Designing a minibinder for a Jiella head-tail adaptor protein

The surface this binder covers, on a head-tail adaptor protein from Jiella, consists mainly of two beta strands and the glycine-rich loop between them. Strand edges offer backbone hydrogen bonds, and the side chains along these two mix hydrophobic patches with polar and charged groups.

Target sequence: MAEAGLLNERIAFDEKVATQGEGGGTVSGFAEQFVVAARRRYLRGGEGVQAARLEGRQPVVLTIRRSSQSQGITPEWRARDARSGVVYEIRSVEPSEDRRDLDLLCEVENP

The starting minibinder, 65 residues long: HNFDEVTVVVRGRSIELRRTSKNDFEFASPASAPAFGGRRARIRGREERDEDGEPYLELLIRLLQ

In silico complex, binder last:
């Protein structure tokens, strides 16, 4: 089945902010780098999926186009639904079979 | 603690930010803009406390337009 027409979600990718130098305190957070179309697929089945759900986490795969922007994503970044604000923790970044896409294994707290 | 001026690292570049109101910040210098492709940004910061009660600043930098 063709997958390109299923990139219907708007997902922001935020780089983790790091503190530099001495200051009055610690700074933490994220800086949005870009927003792209993505396919979201909730993972079902498998022992690891069941364990994550018992711990209150839902495994999700986000698929996006491979590009100069998306090649910079690392698991220290986060994904965020641009409309709802739902945050996905990125666990791994893998090229897809046809090398046109990246598959991001993520987790989100169960709704 | 004083989070009126902070320096952070994003994509290997130092970014200097200045607080403009309780939860709003701006780039403290024009040299910071290249880290975001010259785009305008909304910079929000909230003071929070960690598990030990120590204050920290939680930032969110969003790109505009």
């Amino acid at each position: 089945m063709a997958e390109a027409g299923l990139l219907n979600e708007r997902i922001a990718f935020d780089e983790k902010v790091a503190t530099q130098g001495e200051g009055g305190g610690t700074v933490s957070g994220f800086a949005e780098q870009f927003v792209v179309a993505a396919r979201r697929r909730y993972l079902r089945g498998g022992e690891g999926v069941q364990a994550a759900r018992l711990e209150g986490r839902q495994p999700v795969v986000l698929t996006i186009r491979r590009s100069s922007q998306s090649q910079g994503i690392t698991p220290e970044w986060r994904a965020r639904d641009a409309r709802s604000g739902v945050v996905y923790e990125i666990r791994s970044v893998e090229p897809s079979e046809d090398r046109r896409d990246l598959d991001l294994l993520c987790e989100v707290e169960n709704p | 603690h004083n989070f009126d001026e902070v320096t952070v690292v994003v994509r290997g570049r130092s970014i200097e930010l200045r607080r403009t109101s309780k939860n709003d910040f701006e780039f403290a210098s024009p040299a910071s803009a290249p880290a975001f492709g010259g785009r305008r940004a909304r910079i929000r910061g909230r003071e929070e406390r960690d598990e030990d009660g120590e204050p920290y600043l939680e930032l969110l930098i969003r790109l505009l337009q």

At the outset, the binder's fifth strand pairs with the target from Thr26 to Glu32, through the backbones of binder residues Leu57, Leu59 and Ile61. The binder's first strand hydrogen-bonds to target Ala18 and rests against target Val17, Gln20, Val27 and Ala31.

All structures and binding outcomes here are computed predictions, not measurements. Each design makes one or two swaps in the best sequence so far, the incumbent, and is compared with it.

Design 1. What does R11N+S14D do in a binder loop and the second strand? Prediction: the effect on binding is positive. Asn11 keeps the hydrogen bond from its backbone to target Glu15 but gives up arginine's packing there and its contacts with target Gln33. Asp14 hydrogen-bonds to target Gln20, as serine did, and also packs against it. That closer fit may help, though the swaps arrive together and neither can take the credit. Both carry forward.

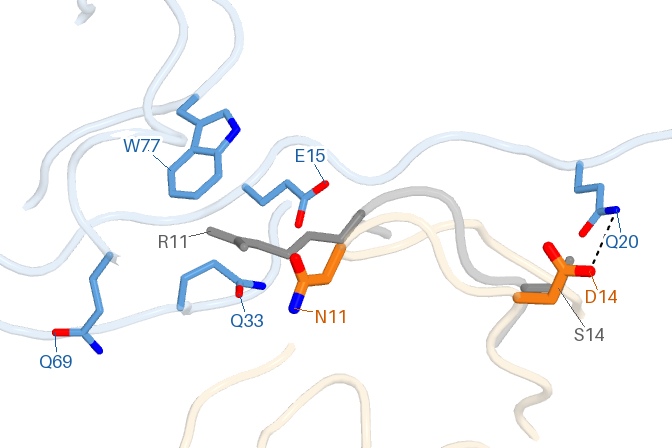
R11N+S14D near target Glu15, Gln20 and Gln33, with old side chains in gray, new ones in orange and target residues in blue. Only one of the repeated predictions is pictured each time, with dashes for its possible hydrogen bonds; some don't hold up in repeat predictions, and the text doesn't count them.

Design 2. How does L60E, in the fifth strand, fare? Prediction: this design is expected to bind far better. Leu60 lay against target Phe30, whereas Glu60 forms a salt bridge with target Arg78. Pairing with that positive charge appears to be worth more than the hydrophobic contact it replaces. The incumbent now carries R11N+S14D+L60E.

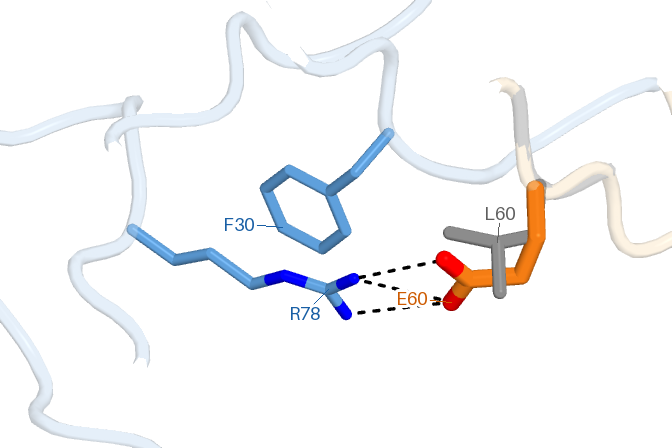
L60E beside target Phe30 and Arg78.

Design 3. What about E58R+R62Q, on the same strand? Prediction: the effect is strongly negative. Glu58 hydrogen-bonded to target Ser28, which Arg58 only grazes. Gln62 removes a positive charge from beside target Arg78 and Arg80, but loses most of the packing against Arg80. Binder Asp14 also stops packing against target Gln20. Any relief from charge repulsion seems outweighed, though the cost cannot be assigned to one swap. The incumbent stays.

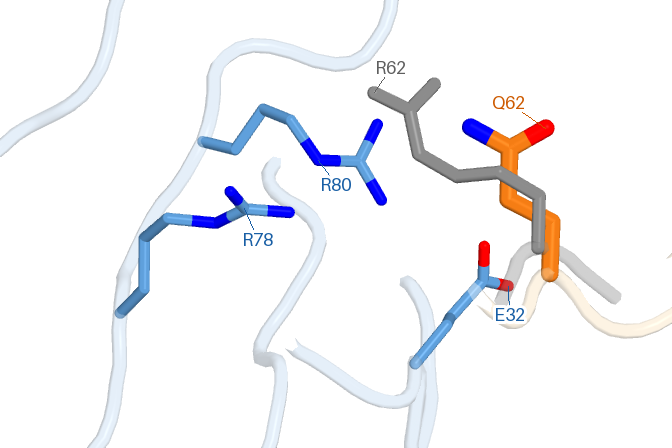
R62Q with target Glu32, Arg78 and Arg80.

Design 4. Does L63I, further along the fifth strand, matter? Prediction: binding is essentially unchanged. Isoleucine rests against target Glu32 as leucine did, although binder Asp14 loses its packing with target Gln20. The two side chains match in size and hydrophobicity, which probably explains the tie. Leu63 is kept.

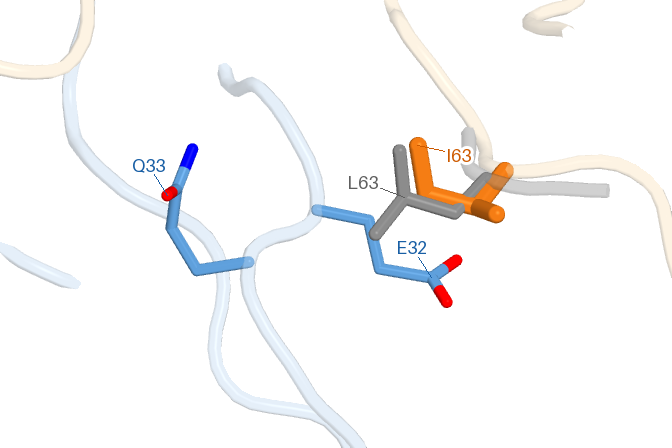
L63I next to target Glu32 and Gln33.

Design 5. What follows from Y56R, at that strand's other end? Prediction: the effect is neutral. Tyr56 leaned on target Thr26, while Arg56 only brushes it and target Ser28. Other contacts shift both ways: binder Pro55 gains a backbone hydrogen bond with target Thr26, for example, while binder Thr7 loses packing with target Gln20. Gains and losses may cancel, and the swap is not adopted.

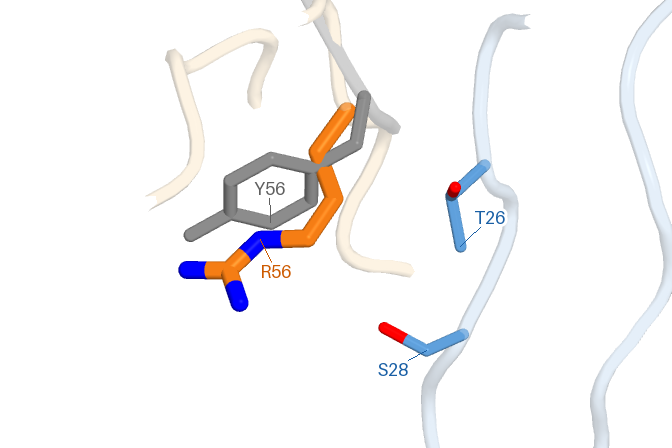
Y56R alongside target Thr26 and Ser28.

Design 6. How does the interface respond to L57R, one residue along? Prediction: the design is modelled to bind far worse. Arg57 preserves the backbone hydrogen bonds with target Thr26 and Ser28, but leucine's packing against target Val27 is gone. Strand pairing alone seems insufficient, and a charged side chain is a poor partner for valine. Leu57 stays.

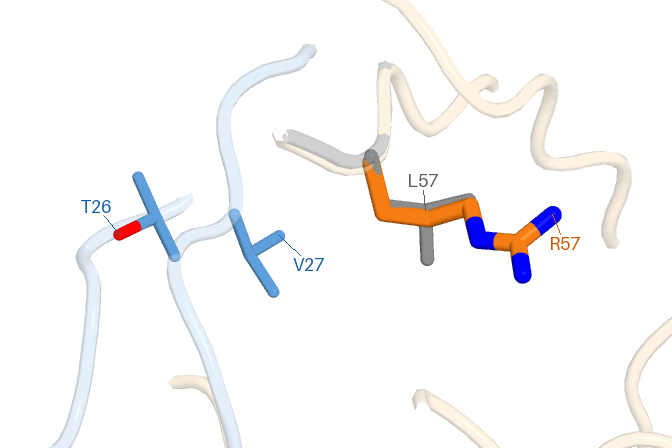
L57R with target Thr26 and Val27.

Design 7. What happens with L57H+L59V? Prediction: a large negative effect on binding. In the incumbent, both leucines contact target Val27 while their backbones pair with the target strand. The new design cannot be placed reliably on the target, so its contacts are unknown. A more polar histidine and a shorter valine plausibly cover that hydrophobic spot less well. Neither is kept.

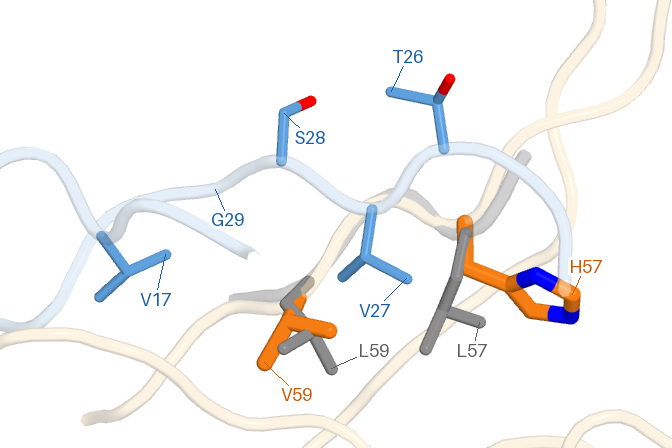
L57H+L59V near target Val17, Thr26, Val27 and Ser28.

Design 8. What does N11R, restoring the original loop residue, do? Prediction: binding stays about level. In the incumbent, Asn11 hydrogen-bonds to both target Glu15 and Gln33. Arginine does likewise and adds packing against target Gln33 and Trp77, to no evident benefit. This hints that S14D mattered more in design 1, although L60E has since changed the background. Asn11 remains.

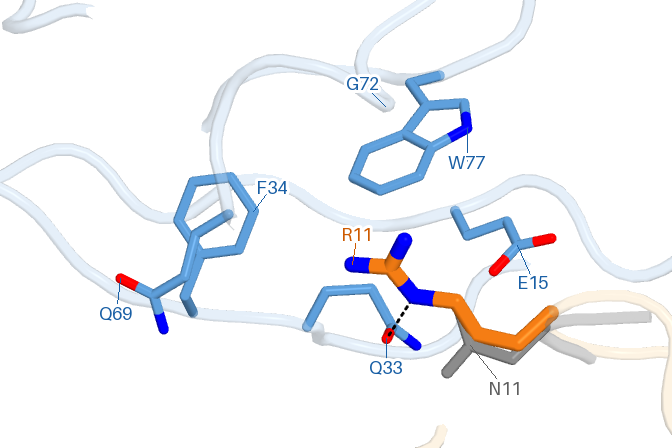
N11R among target residues including Glu15, Gln33 and Trp77.

Design 9. How does L63Y fare? Prediction: it is expected to bind much worse. Tyrosine keeps leucine's contact with target Glu32, but binder Asn11 loses its hydrogen bond to target Gln33, and binder Phe36 its packing against target Ala31. The larger ring may nudge neighboring parts of the interface out of position. The incumbent holds.

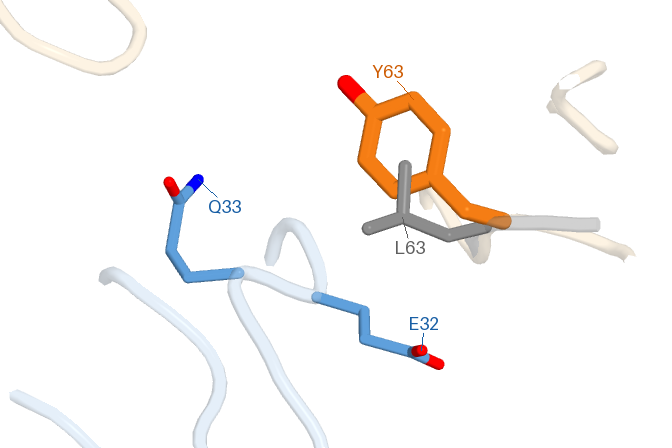
L63Y beside target Glu32 and Gln33.

Design 10. What comes of E58I+I61R, in the fifth strand? Prediction: the effect is strongly negative. Glu58 supplied a hydrogen bond to target Ser28, and Ile61 sat against target Ala31 while pairing with the backbone on either side of it. No dependable bound structure emerges for the new design. Isoleucine's side chain cannot hydrogen-bond, and arginine may be too long and charged for the alanine patch, so either swap could be responsible. Both are dropped.

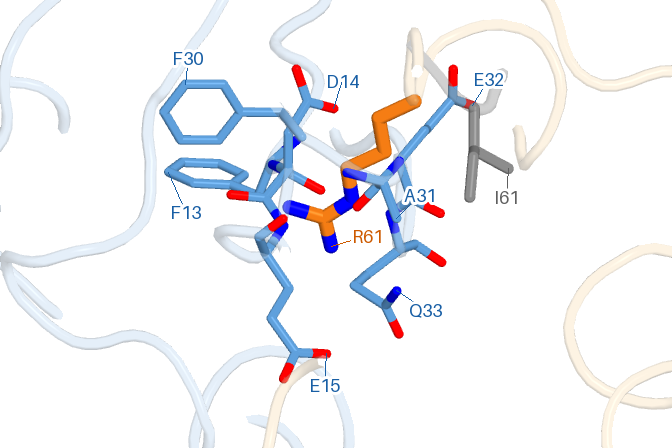
I61R, laid onto the incumbent's pose, near target Glu15, Phe30, Ala31 and Glu32.

Design 11. What if L57A+L63A shortens two fifth-strand leucines? Prediction: the design is modelled to bind worse. Ala57 retains its backbone hydrogen bonds but no longer reaches target Val27, and Ala63 hardly meets target Glu32. Binder Arg39 gains a hydrogen bond to the backbone of target Gln33, apparently too little to offset the lost packing. The leucines stay.

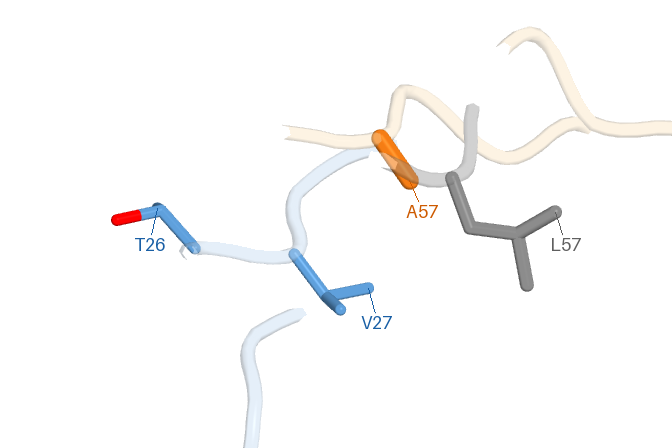
L57A next to target Thr26 and Val27.

Design 12. Where does L59I+L63Y lead? Prediction: the effect on binding is large and negative. Ile59 maintains the strand pairing and the contact with target Val27, and Tyr63 still meets target Glu32. As in design 9, binder Asn11 loses its hydrogen bond to target Gln33. L63Y alone was very costly and could account for this result, leaving the effect of L59I unknown. Neither carries forward.

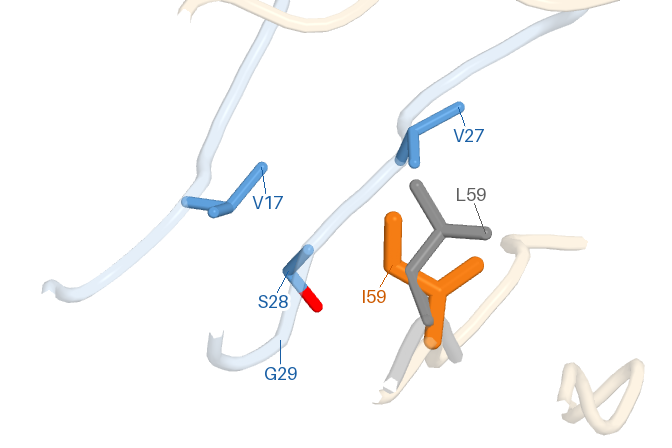
L59I with target Val17, Val27, Ser28 and Gly29.

Design 13. And L57A+L63M? Prediction: this pair is expected to bind far worse than the incumbent, which stays. Ala57 again loses target Val27, while Met63 keeps the contact with target Glu32. Design 11 differs only in having alanine at binder position 63 and suffers less, so methionine seems the poorer choice alongside Ala57. The contacts do not explain why.

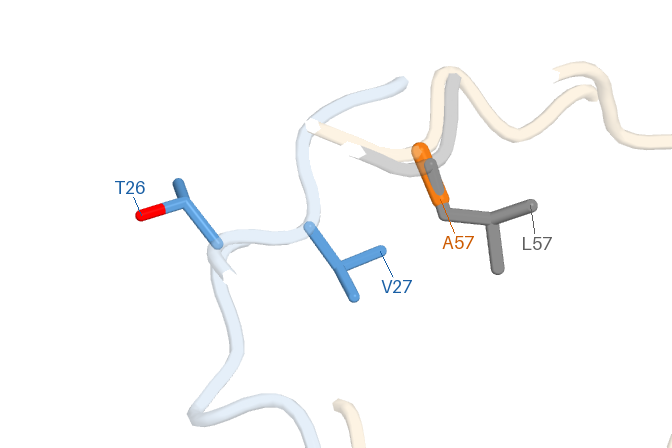
L57A, from the L57A+L63M design, beside target Thr26 and Val27.

Design 14. What is the effect of F36L, in the binder's first helix? Prediction: no appreciable change in binding. Phe36 touched target Ala31, whereas Leu36 has no lasting contact with the target. Meanwhile, binder Arg39 picks up a hydrogen bond to the backbone of target Gln33. Either the ring contributes little or the new bond compensates. Phe36 is retained.

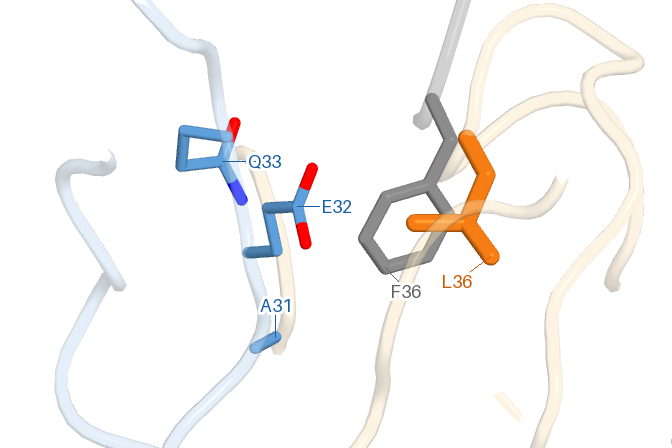
F36L near target Ala31, Glu32 and Gln33.

Design 15. How does E60M+L63Q turn out? Prediction: a strongly negative effect. Methionine cannot form the salt bridge that Glu60 made with target Arg78, and glutamine puts a polar group where Leu63 lay against target Glu32. The modelled placement is too uncertain to read new contacts from. Losing the charge pair is a likely contributor, given design 2, but L63Q may also hurt. Both are discarded.

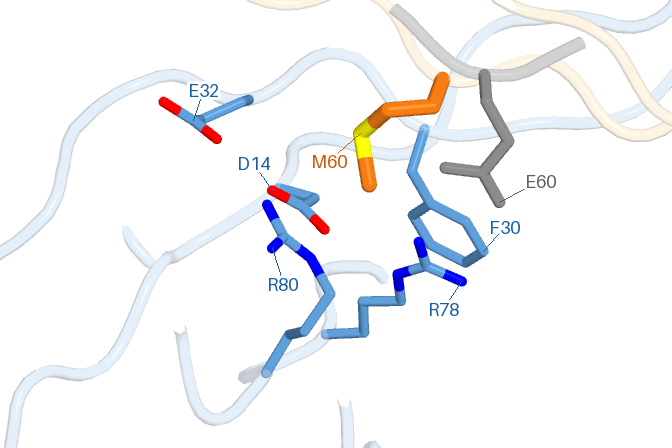
E60M among target residues including Phe30, Arg78 and Arg80.

Design 16. What does V9R do in the first strand? Prediction: the design is expected to bind about equally well. Arginine, like valine, pairs with the backbone of target Ala18 and lies against target Gln20. This position probably works mostly through its backbone, leaving the side chain some freedom. Val9 stays.

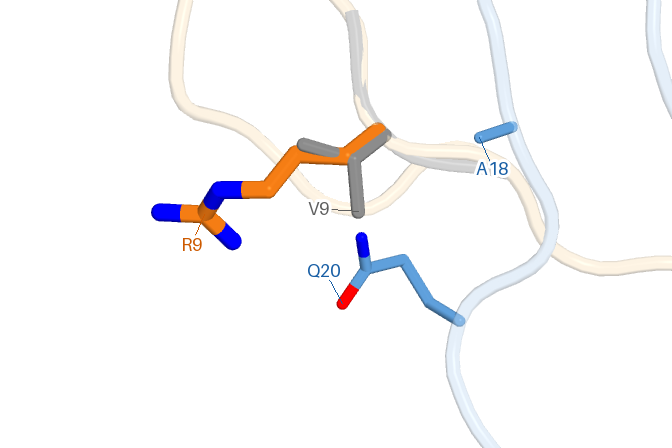
V9R alongside target Ala18 and Gln20.

Design 17. What about V8I+P34A, in the first strand and first helix? Prediction: the design is modelled to bind better. Val8 contacted target Val17 and Val27, while Ile8 keeps only the former. Neither proline nor alanine at binder position 34 holds a target contact. Elsewhere, binder Val10 shifts from target Ala31 to Glu15, and binder Arg39 hydrogen-bonds to both the backbone and side chain of target Gln33. The gain may be indirect, with a larger side chain or a proline-free position letting the binder settle differently, but neither swap is tested alone. Both join the incumbent.

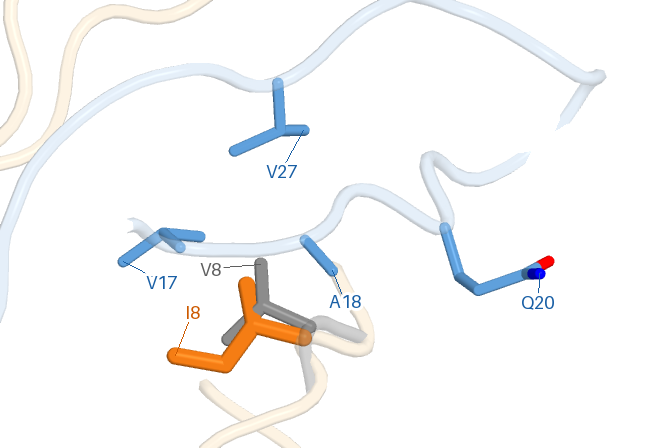
V8I with target Val17, Ala18, Gln20 and Val27.

Design 18. How does F36N+E60H compare with this new incumbent? Prediction: the effect is negative. His60 only skims target Phe30 and Arg78, so the salt bridge is gone. Binder position 36 makes slight contact both before and after. The side chains of target Gln33 and Ser28 also lose their hydrogen bonds with binder Arg39 and Glu58, respectively. The missing charge pair is the likelier cause, although F36N may contribute. Neither swap is kept.

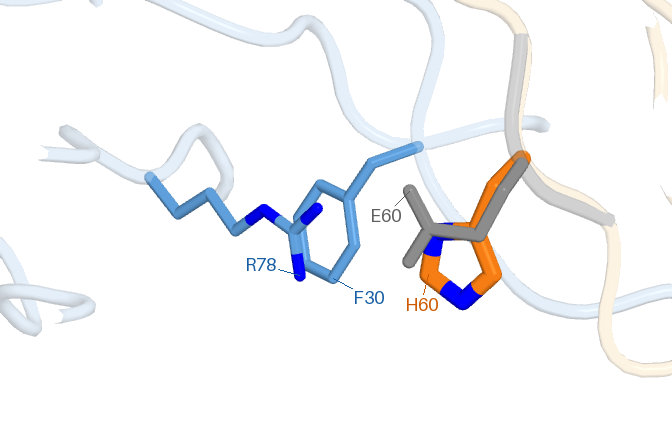
E60H beside target Phe30 and Arg78.

The best overall is design 17, which carries V8I+R11N+S14D+P34A+L60E. It is predicted to bind far better than the starting design, with a confidently modelled interface.

Final sequence: HNFDEVTIVVNGRDIELRRTSKNDFEFASPASAAAFGGRRARIRGREERDEDGEPYLELEIRLLQ

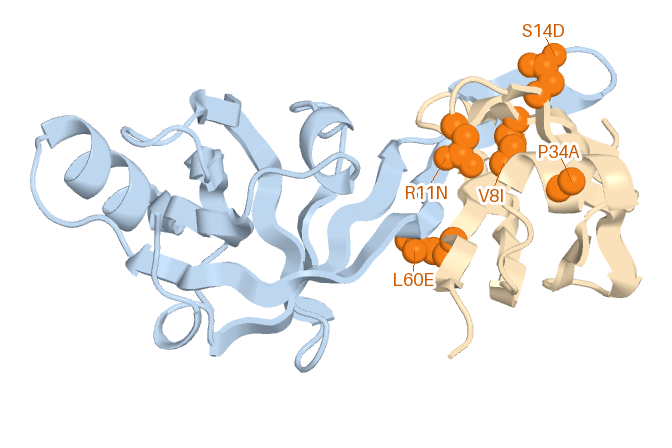
The whole final complex, with the target in pale blue, the binder in pale orange and side chains that differ from the start as orange spheres.

So what does this target want? The predictions favor a binder that pairs with both target strands. Binder residues 57, 59 and 61 bond to the target backbone from Thr26 to Glu32, while binder residues 7 and 9 bond to target Gln20 and Ala18. Hydrophobic side chains back up that pairing: binder Leu57 and Leu59 on target Val27, binder Ile61 on target Ala31, and binder Ile8 on target Val17. The evidence is clearest for Leu57, since the others change only in pairs.

The best-supported gain is an acidic residue at binder position 60, facing target Arg78. The favored design also keeps binder Glu58 as a hydrogen-bond partner for target Ser28, and binder Asn11 and Arg39 for target Gln33. Leucine or isoleucine suits binder position 63, while binder positions 9, 11, 36 and 56 each tolerate the single swap tried there.

On the binder, the predictions argue against charging or shortening Leu57, placing tyrosine or probably methionine at position 63, and giving up the negative charge at position 60. With less certainty, they also disfavor arginine at position 58 or 61.